The target is a lysozyme family protein from Bacillus cereus.

Target sequence: MWGGGEKPQTPMGVGSATVSPEVMKWEPLVRKHAQTFGMEAYIPLALALIQQESNGTLRDVMQAAEGAFNTKYPKVQNGIPDPDYSIWCGIQELKHSLELAGVTGPTDIERIKLSLQSYNCATRS

Starting binder sequence: VARSAAGYAAEFAPEIRNILREYGRRDPEIARRLEEVGDDPEALLFLYIAVAVDLIREARRRRRRQ

Backbone model:
């Protein structure tokens, strides 16, 4: 039995994330590597990862040093000193996570959620 | 010919809108924010990135429970 108007709407506040200008400056490098790996549809997701992993202000912009694709620098936290290489590694990690979750396109929000869990495990293990 | 975030937004605005519309079918808050954005390509891009940041944050909360 519902008592008319008691259930709150959540019109605001929940999921009020933003993206900073510092992150947006990486878009050209993200686009370059996304084009290389067929990931153009996921450029916004990659930029969101940069926002969350480094705020766009660290050289290891995607925090990809500890992942499997980094074969050039020590596998230590924040260990990639080259933003271009960090993004090259990070785009491949994202692609791999999407494939593992079975994502077939950018509209599949539920499988994308699963891929984001996998991405974090790959960079932390 | 796109060489910047503004160029990407202009080129891919229809795809971004379609993606966000599909997300909005499952999440009324996303649908509401999409309506507020209108037709501005950069606003569409920023909305998509913001939604993606929220998805990452939720994924991190779920991972903590293993």
């Amino acid at each position: 039995m519902w008592g008319g108007g008691e259930k709150p709407q959540t019109p605001m506040g929940v999921g009020s994330a933003t993206v900073s200008p510092e992150v947006m400056k990486w878009e050209p490098l993200v686009r370059k590597h996304a084009q290389t790996f067929g990931m153009e549809a996921y450029i916004p997701l990659a930029l969101a990862l940069i926002q969350q992993e480094s705020n766009g202000t660290l050289r290891d912009v995607m925090q990809a040093a500890e992942g499997a694709f980094n074969t050039k620098y020590p596998k230590v936290q924040n260990g990639i000193p080259d933003p271009d290489y960090s993004i090259w590694c990070g785009i491949q990690e994202l692609k791999h996570s999407l494939e593992l979750a079975g994502v077939t396109g950018p509209t599949d929000i539920e499988r994308i959620k699963l891929s984001l869990q996998s991405y974090n495990c790959a960079t932390r293990s | 010919v796109a060489r910047s975030a503004a160029g990407y937004a202009a080129e891919f605005a229809p795809e971004i809108r379609n993606i966000l519309r599909e997300y909005g079918r499952r999440d009324p808050e996303i649908a509401r924010r999409l309506e507020e954005v209108g037709d501005d390509p950069e606003a569409l891009l920023f909305l998509y990135i913001a939604v993606a940041v929220d998805l990452i944050r939720e994924a991190r909360r779920r991972r903590r429970r293993q």

All structures and binding effects here are model predictions, not measurements, and experiments might show otherwise.

Round 1 makes I19V in the binder's first helix, where isoleucine rests on target P106, and F46Y in its third, where phenylalanine covers target V19 and M24. The likely effect is that binding gets stronger, and the pair enters the baseline. The valine still reaches P106, the tyrosine keeps M24, and binder I30 and A50 gain contacts with target V14 and G15. These conservative mutations may let the binder settle more closely, though neither can be credited alone.

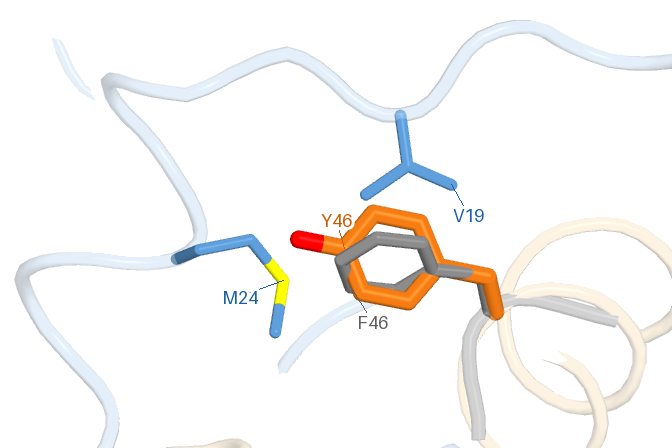
Binder F46Y beside target V19 and M24, with the old side chain gray, the new one orange and target residues blue. Here and below, any dashes link polar atoms that lie close in one sampled model; the text counts only contacts that most of the models share.

Round 2 tests R26I and R33I. Binder R26 forms a salt bridge with target E110, while R33, in the second helix, hydrogen-bonds to the backbone of target V14. As a result of the mutations, predicted affinity holds, and the baseline stays. Binder I26 lies against target I109, and I33 only grazes V14. The new hydrophobic contact may offset the lost polar ones.

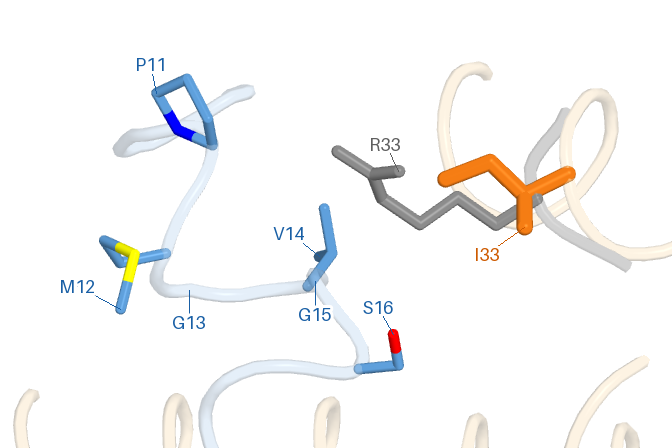
Binder R33I and the target stretch from P11 to S16.

Round 3 combines R25K, I49P and D54E. Binder R25 has no lasting contact, I49 nestles among target V19, M24, P44, L47 and A48, and D54 hydrogen-bonds to the backbone of target G15 and S16. If we introduce all three, we can expect much looser binding, so they are dropped. The binder can no longer be placed reliably. Proline is the chief suspect, since it both disrupts a helix and removes a well-embedded hydrophobic side chain.

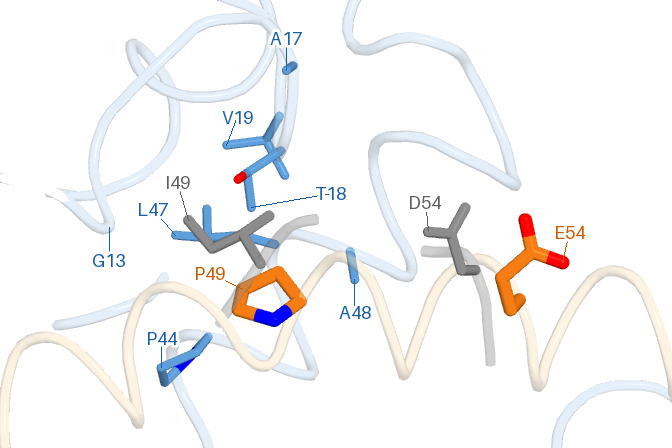
Binder I49P and D54E with target residues including A17, V19, P44, L47 and A48.

Round 4 brings Y23L, D27M and D54E. Binder Y23 hydrogen-bonds to the backbone of target P106 and touches T107 and I109, loop residue D27 brushes target V14, and D54 holds the backbone of target G15 and S16. The set is likely a major setback and is discarded. The leucine keeps only I109, the methionine finds no partner, and the glutamate merely skims target V14 and A17. Losing backbone hydrogen bonds at two separate sites plausibly contributes.

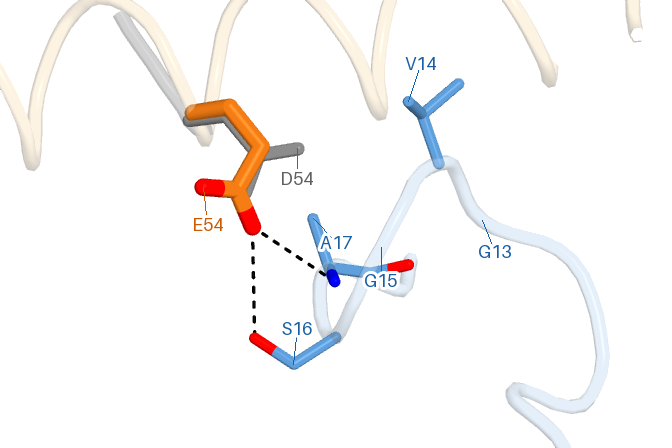
Binder D54E beside target G13 through A17.

Round 5 pairs R26Q with L55G, replacing the binder arginine that bridges to target E110 and the leucine that lies on target I109 and K113. Should these be adopted, the target is predicted to be held far more weakly, so the baseline stands. Neither new residue keeps a contact, and the binder shifts. Since the salt bridge was dispensable in round 2, glycine is the likelier cause: it offers no side chain for packing and destabilizes helices.

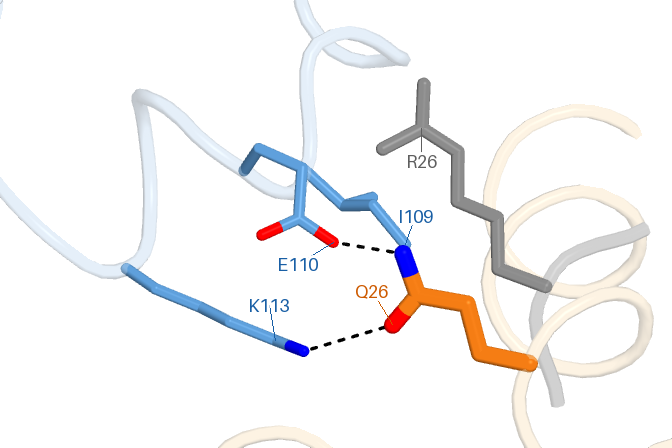
Binder R26Q near target I109, E110 and K113.

Round 6 makes R33I, L55Y and R60E. Binder R33 bonds to the backbone of target V14, L55 covers target I109 and K113, and R60 forms a salt bridge with target E53. The likely effect is that binding gets weaker, and the set is rejected. In a shifted pose, the isoleucine meets target P11 and the tyrosine keeps the leucine's partners. Binder E60 hydrogen-bonds to target Q52 but sits near E53, and this exchange of attraction for repulsion may explain the loss.

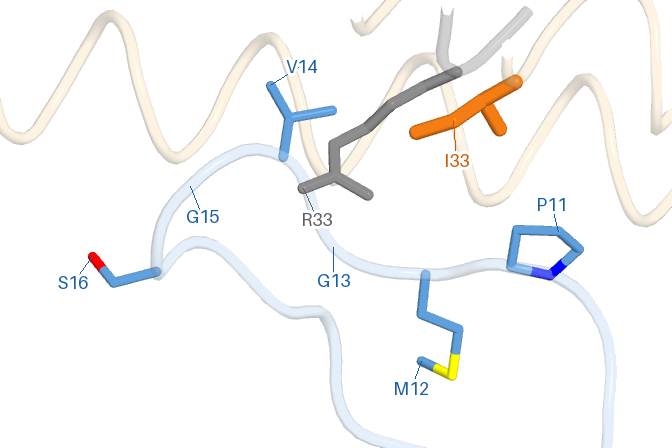
Binder R33I alongside target P11, V14, G15 and their neighbors.

Round 7 tries V1Q, at a binder terminus with no stable contact, and A50D, where alanine in the third helix touches target G15 and A17. As a result, computed affinity increases, and both join the baseline. The glutamine remains free, while the aspartate hydrogen-bonds to the side chain and backbone of target T18. A short carboxylate suits the exposed polar groups of a loop, which makes it the more plausible contributor, although binder A2 also gains a backbone hydrogen bond to target R31.

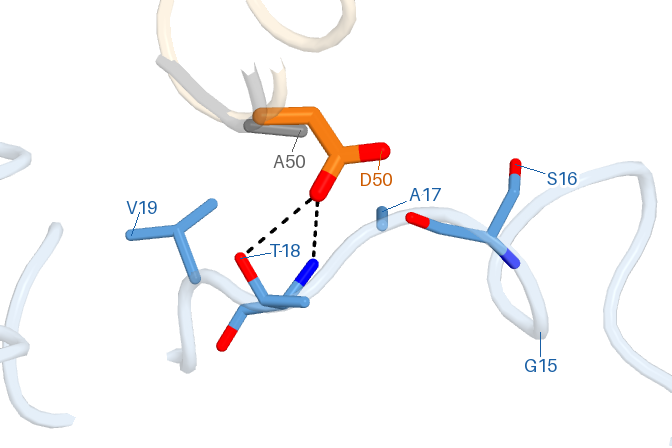
Binder A50D against the target loop from G15 to V19, including T18.

Round 8 examines A5M and D54A. Binder A5 hydrogen-bonds through its backbone to target E27, and D54 now has no persistent partner. If we introduce the pair, the model shows looser binding, so it is set aside. The methionine lies on target M24 and E27, and the alanine touches nothing. Target R31 loses its hydrogen bond with binder A2 and its salt bridge with binder E11, which may outweigh the added packing.

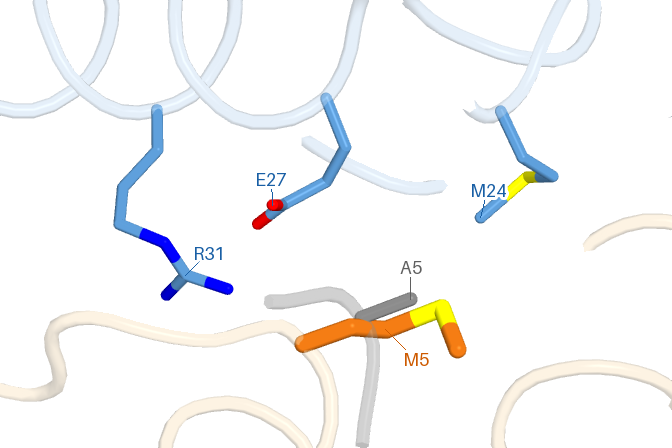
Binder A5M with target M24, E27 and R31.

Round 9 makes A2F and R57Q. The backbone of binder A2 bonds to target R31, and binder R57 both leans on and hydrogen-bonds to target Q52. This is likely a setback and is not kept. The phenylalanine makes no lasting contact, and the shorter glutamine touches Q52 without bonding to it. Binder D50 also loses its hydrogen bond to the side chain of target T18, suggesting a general thinning of polar contacts.

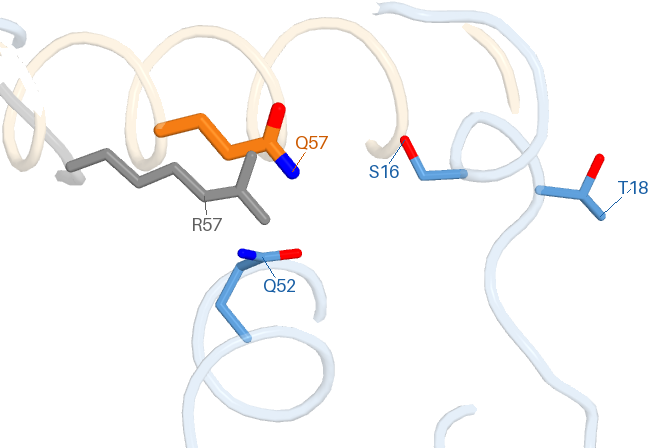
Binder R57Q near target S16, T18 and Q52.

Round 10 combines R3E, A5M and R62D. Binder R3 grazes target E27 and P28, A5 has its backbone bond to E27, and R62, late in the third helix, brushes target Q117. Should these be adopted, the target is expected to be held more tightly, and they become part of the baseline. Binder D62 forms a salt bridge with target K113, the backbone of E3 bonds to target R31, and M5 rests on target E27. Binder Q1 and A2 also reach target Q35. Placing acids near basic target residues probably helps. A5M also appeared in the weaker design of round 8, so its own contribution is unclear.

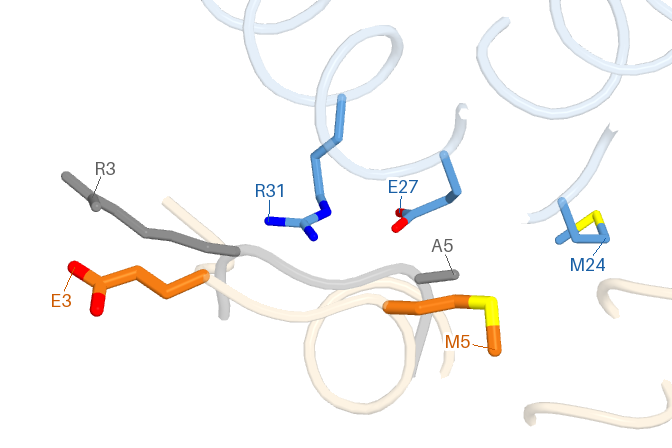
Binder A5M and R3E near target M24, E27 and R31, with the old binder laid onto the new pose.

Round 11 tests F12M and D54L, where binder F12 lies on target E40 and D54 only skims target A17. The likely effect is that binding gets neither stronger nor weaker, leaving the baseline unchanged. The methionine makes just glancing contact with target E40 and A41, while the leucine settles on target G15, S16 and A17. Packing gained at one site may cancel packing lost at the other.

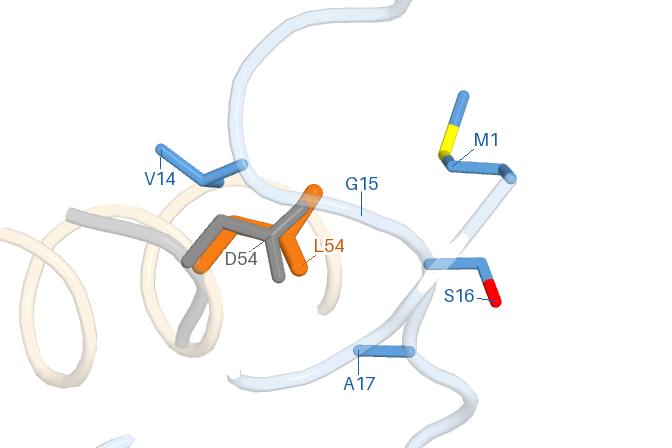
Binder D54L beside target V14, G15, S16 and A17.

Round 12 pairs R26Y with E36L. Binder R26 now touches target I109, close to the similarly charged K113, and binder E36 has no regular contact. As a result of the pair, modelled affinity decreases, and it is rejected. Neither new side chain engages the target, and the salt bridge from binder D62 to K113 disappears, as does the hydrogen bond from binder R63 to target N120. These losses may matter, though the contacts do not show why they occur.

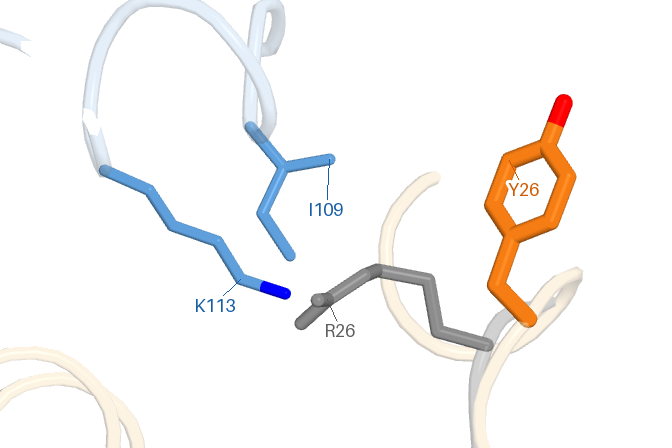
Binder R26Y near target I109 and K113.

Round 13 makes Y48R and V53L in the binder's third helix, where tyrosine rests on target P44 and valine on target A48, Q51 and Q52. If we introduce them, we can expect steady binding, and the baseline is retained. Both replacements keep the same partners. Arginine's aliphatic stem can presumably stand in for the ring, and there seems to be room for leucine.

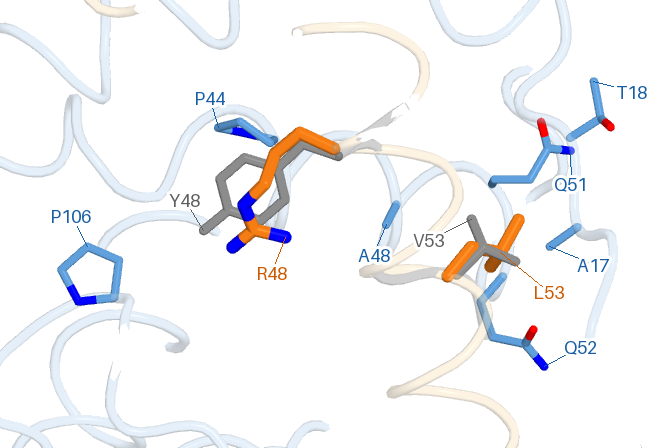
Binder V53L and Y48R with target residues including P44, A48, Q51 and Q52.

Round 14 tries E15Q and R64K. Binder E15 touches target P106, while R64 has no fixed partner. The pair is likely a wash and is not carried forward. Neither new residue contacts the target consistently, suggesting that these peripheral positions contribute little.

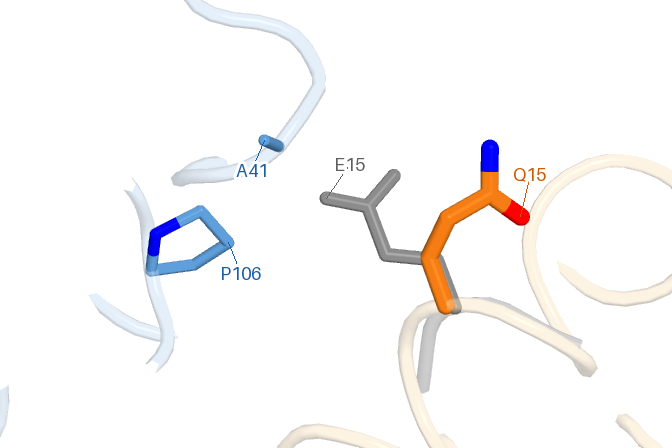
Binder E15Q near target A41 and P106.

Round 15 brings I49F, R60T and R63Q. Binder I49 fills the patch around target V19, M24, P44, L47 and A48, R60 bridges to target E53, and R63 touches target Q117 and C121 while bonding to N120. Should these be adopted, the target is predicted to be held much more weakly, so they are discarded. The pose shifts, the phenylalanine lands on target Y42, P44, L45 and I112, and positions 60 and 63 disengage. The ring may be too bulky for the original patch, but losing both arginines could matter as much.

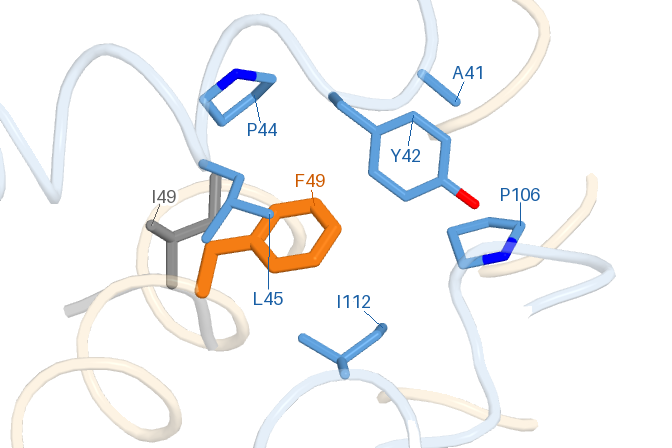
Binder I49F with target Y42, P44, L45 and I112, with the old binder laid onto the new pose.

Round 16 tests M5H and R60S. Binder M5 lies on target E27, and R60 pairs with target E53 while touching N120. The likely effect is that binding gets weaker, and the baseline stays. The histidine contacts target M24 and E27, but the serine only brushes N120, and binder Q1 and A2 lose their hold on the target. As in rounds 6 and 15, removing R60 accompanies a decline, which suggests that its salt bridge matters.

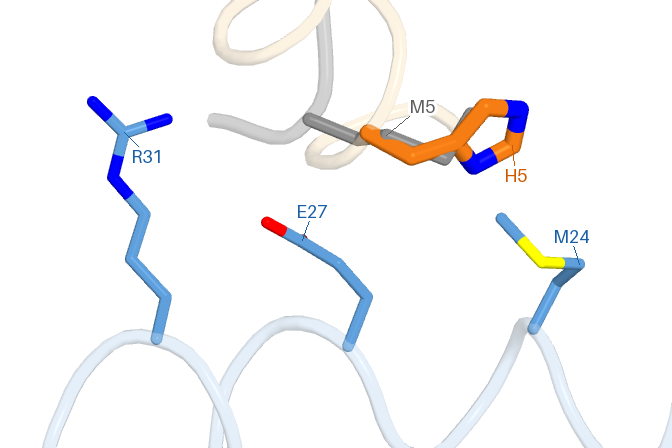
Binder M5H with target M24, E27 and R31.

Round 17 makes A2E, E3D and R26E. The backbones of binder A2 and E3 bond to target R31, A2 also bonds to target Q35, and binder R26 touches target I109. As a result of the mutations, predicted affinity decreases sharply, and they are dropped. Positions 2 and 3 let go, binder E26 sits near the acidic target E110, and binder D62 loses its salt bridge to target K113. A detached N-terminus and charge repulsion probably share the cost.

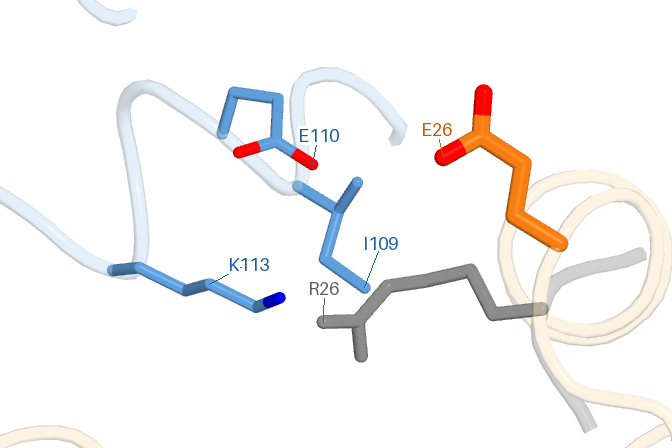
Binder R26E near target I109, E110 and K113.

The best design overall is that of round 10, carrying V1Q, R3E, A5M, I19V, F46Y, A50D and R62D. It is predicted to bind far better than the starting design, with a confidently modelled interface.

Final binder sequence: QAESMAGYAAEFAPEIRNVLREYGRRDPEIARRLEEVGDDPEALLYLYIDVAVDLIREARRDRRRQ

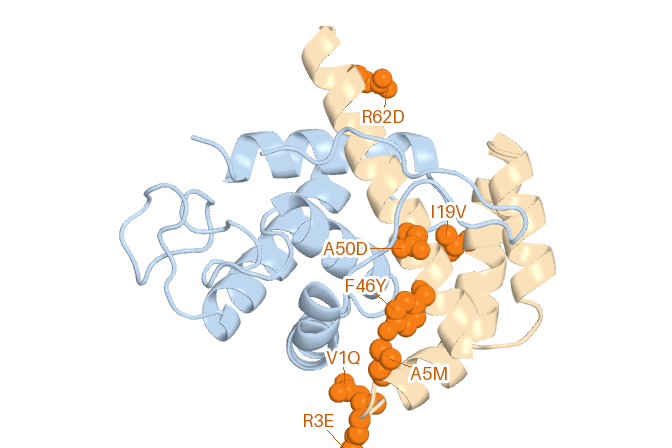
The final complex, with the target pale blue, the binder pale orange and side chains that differ from the start as orange spheres.

Although no mutation was tested alone, the predictions favor a binder whose third helix carries a hydrophobic core. Binder I49 suits the patch formed by target V19, M24, P44, L47 and A48, with Y46 alongside. Position 53 accepts valine or leucine, L55 covers target I109 and K113, and I56, never varied, lies on target A48, L49 and L116.

Around that core, the predictions favor matched polar groups: aspartate at binder position 50 for the target loop at T18 and V19, arginine at 57 for target Q52, arginine at 60 for target E53, aspartate at 62 for target K113, and arginine at 63 for target N120. At the N-terminus, the backbones of binder A2 and E3 hold target R31, and A2 also reaches Q35. The first helix adds Y8 against target E40 and I43, and Y23 and R26 against target I109.

The predictions disfavor designs with proline or glycine in the core helix, phenylalanine at binder position 49, a larger residue at position 2, glutamate at 54, or an acid at 26 or 60, where it would face a target carboxylate. Above all, they favor keeping the core's shape and the R60 salt bridge while adding complementary contacts at the edges.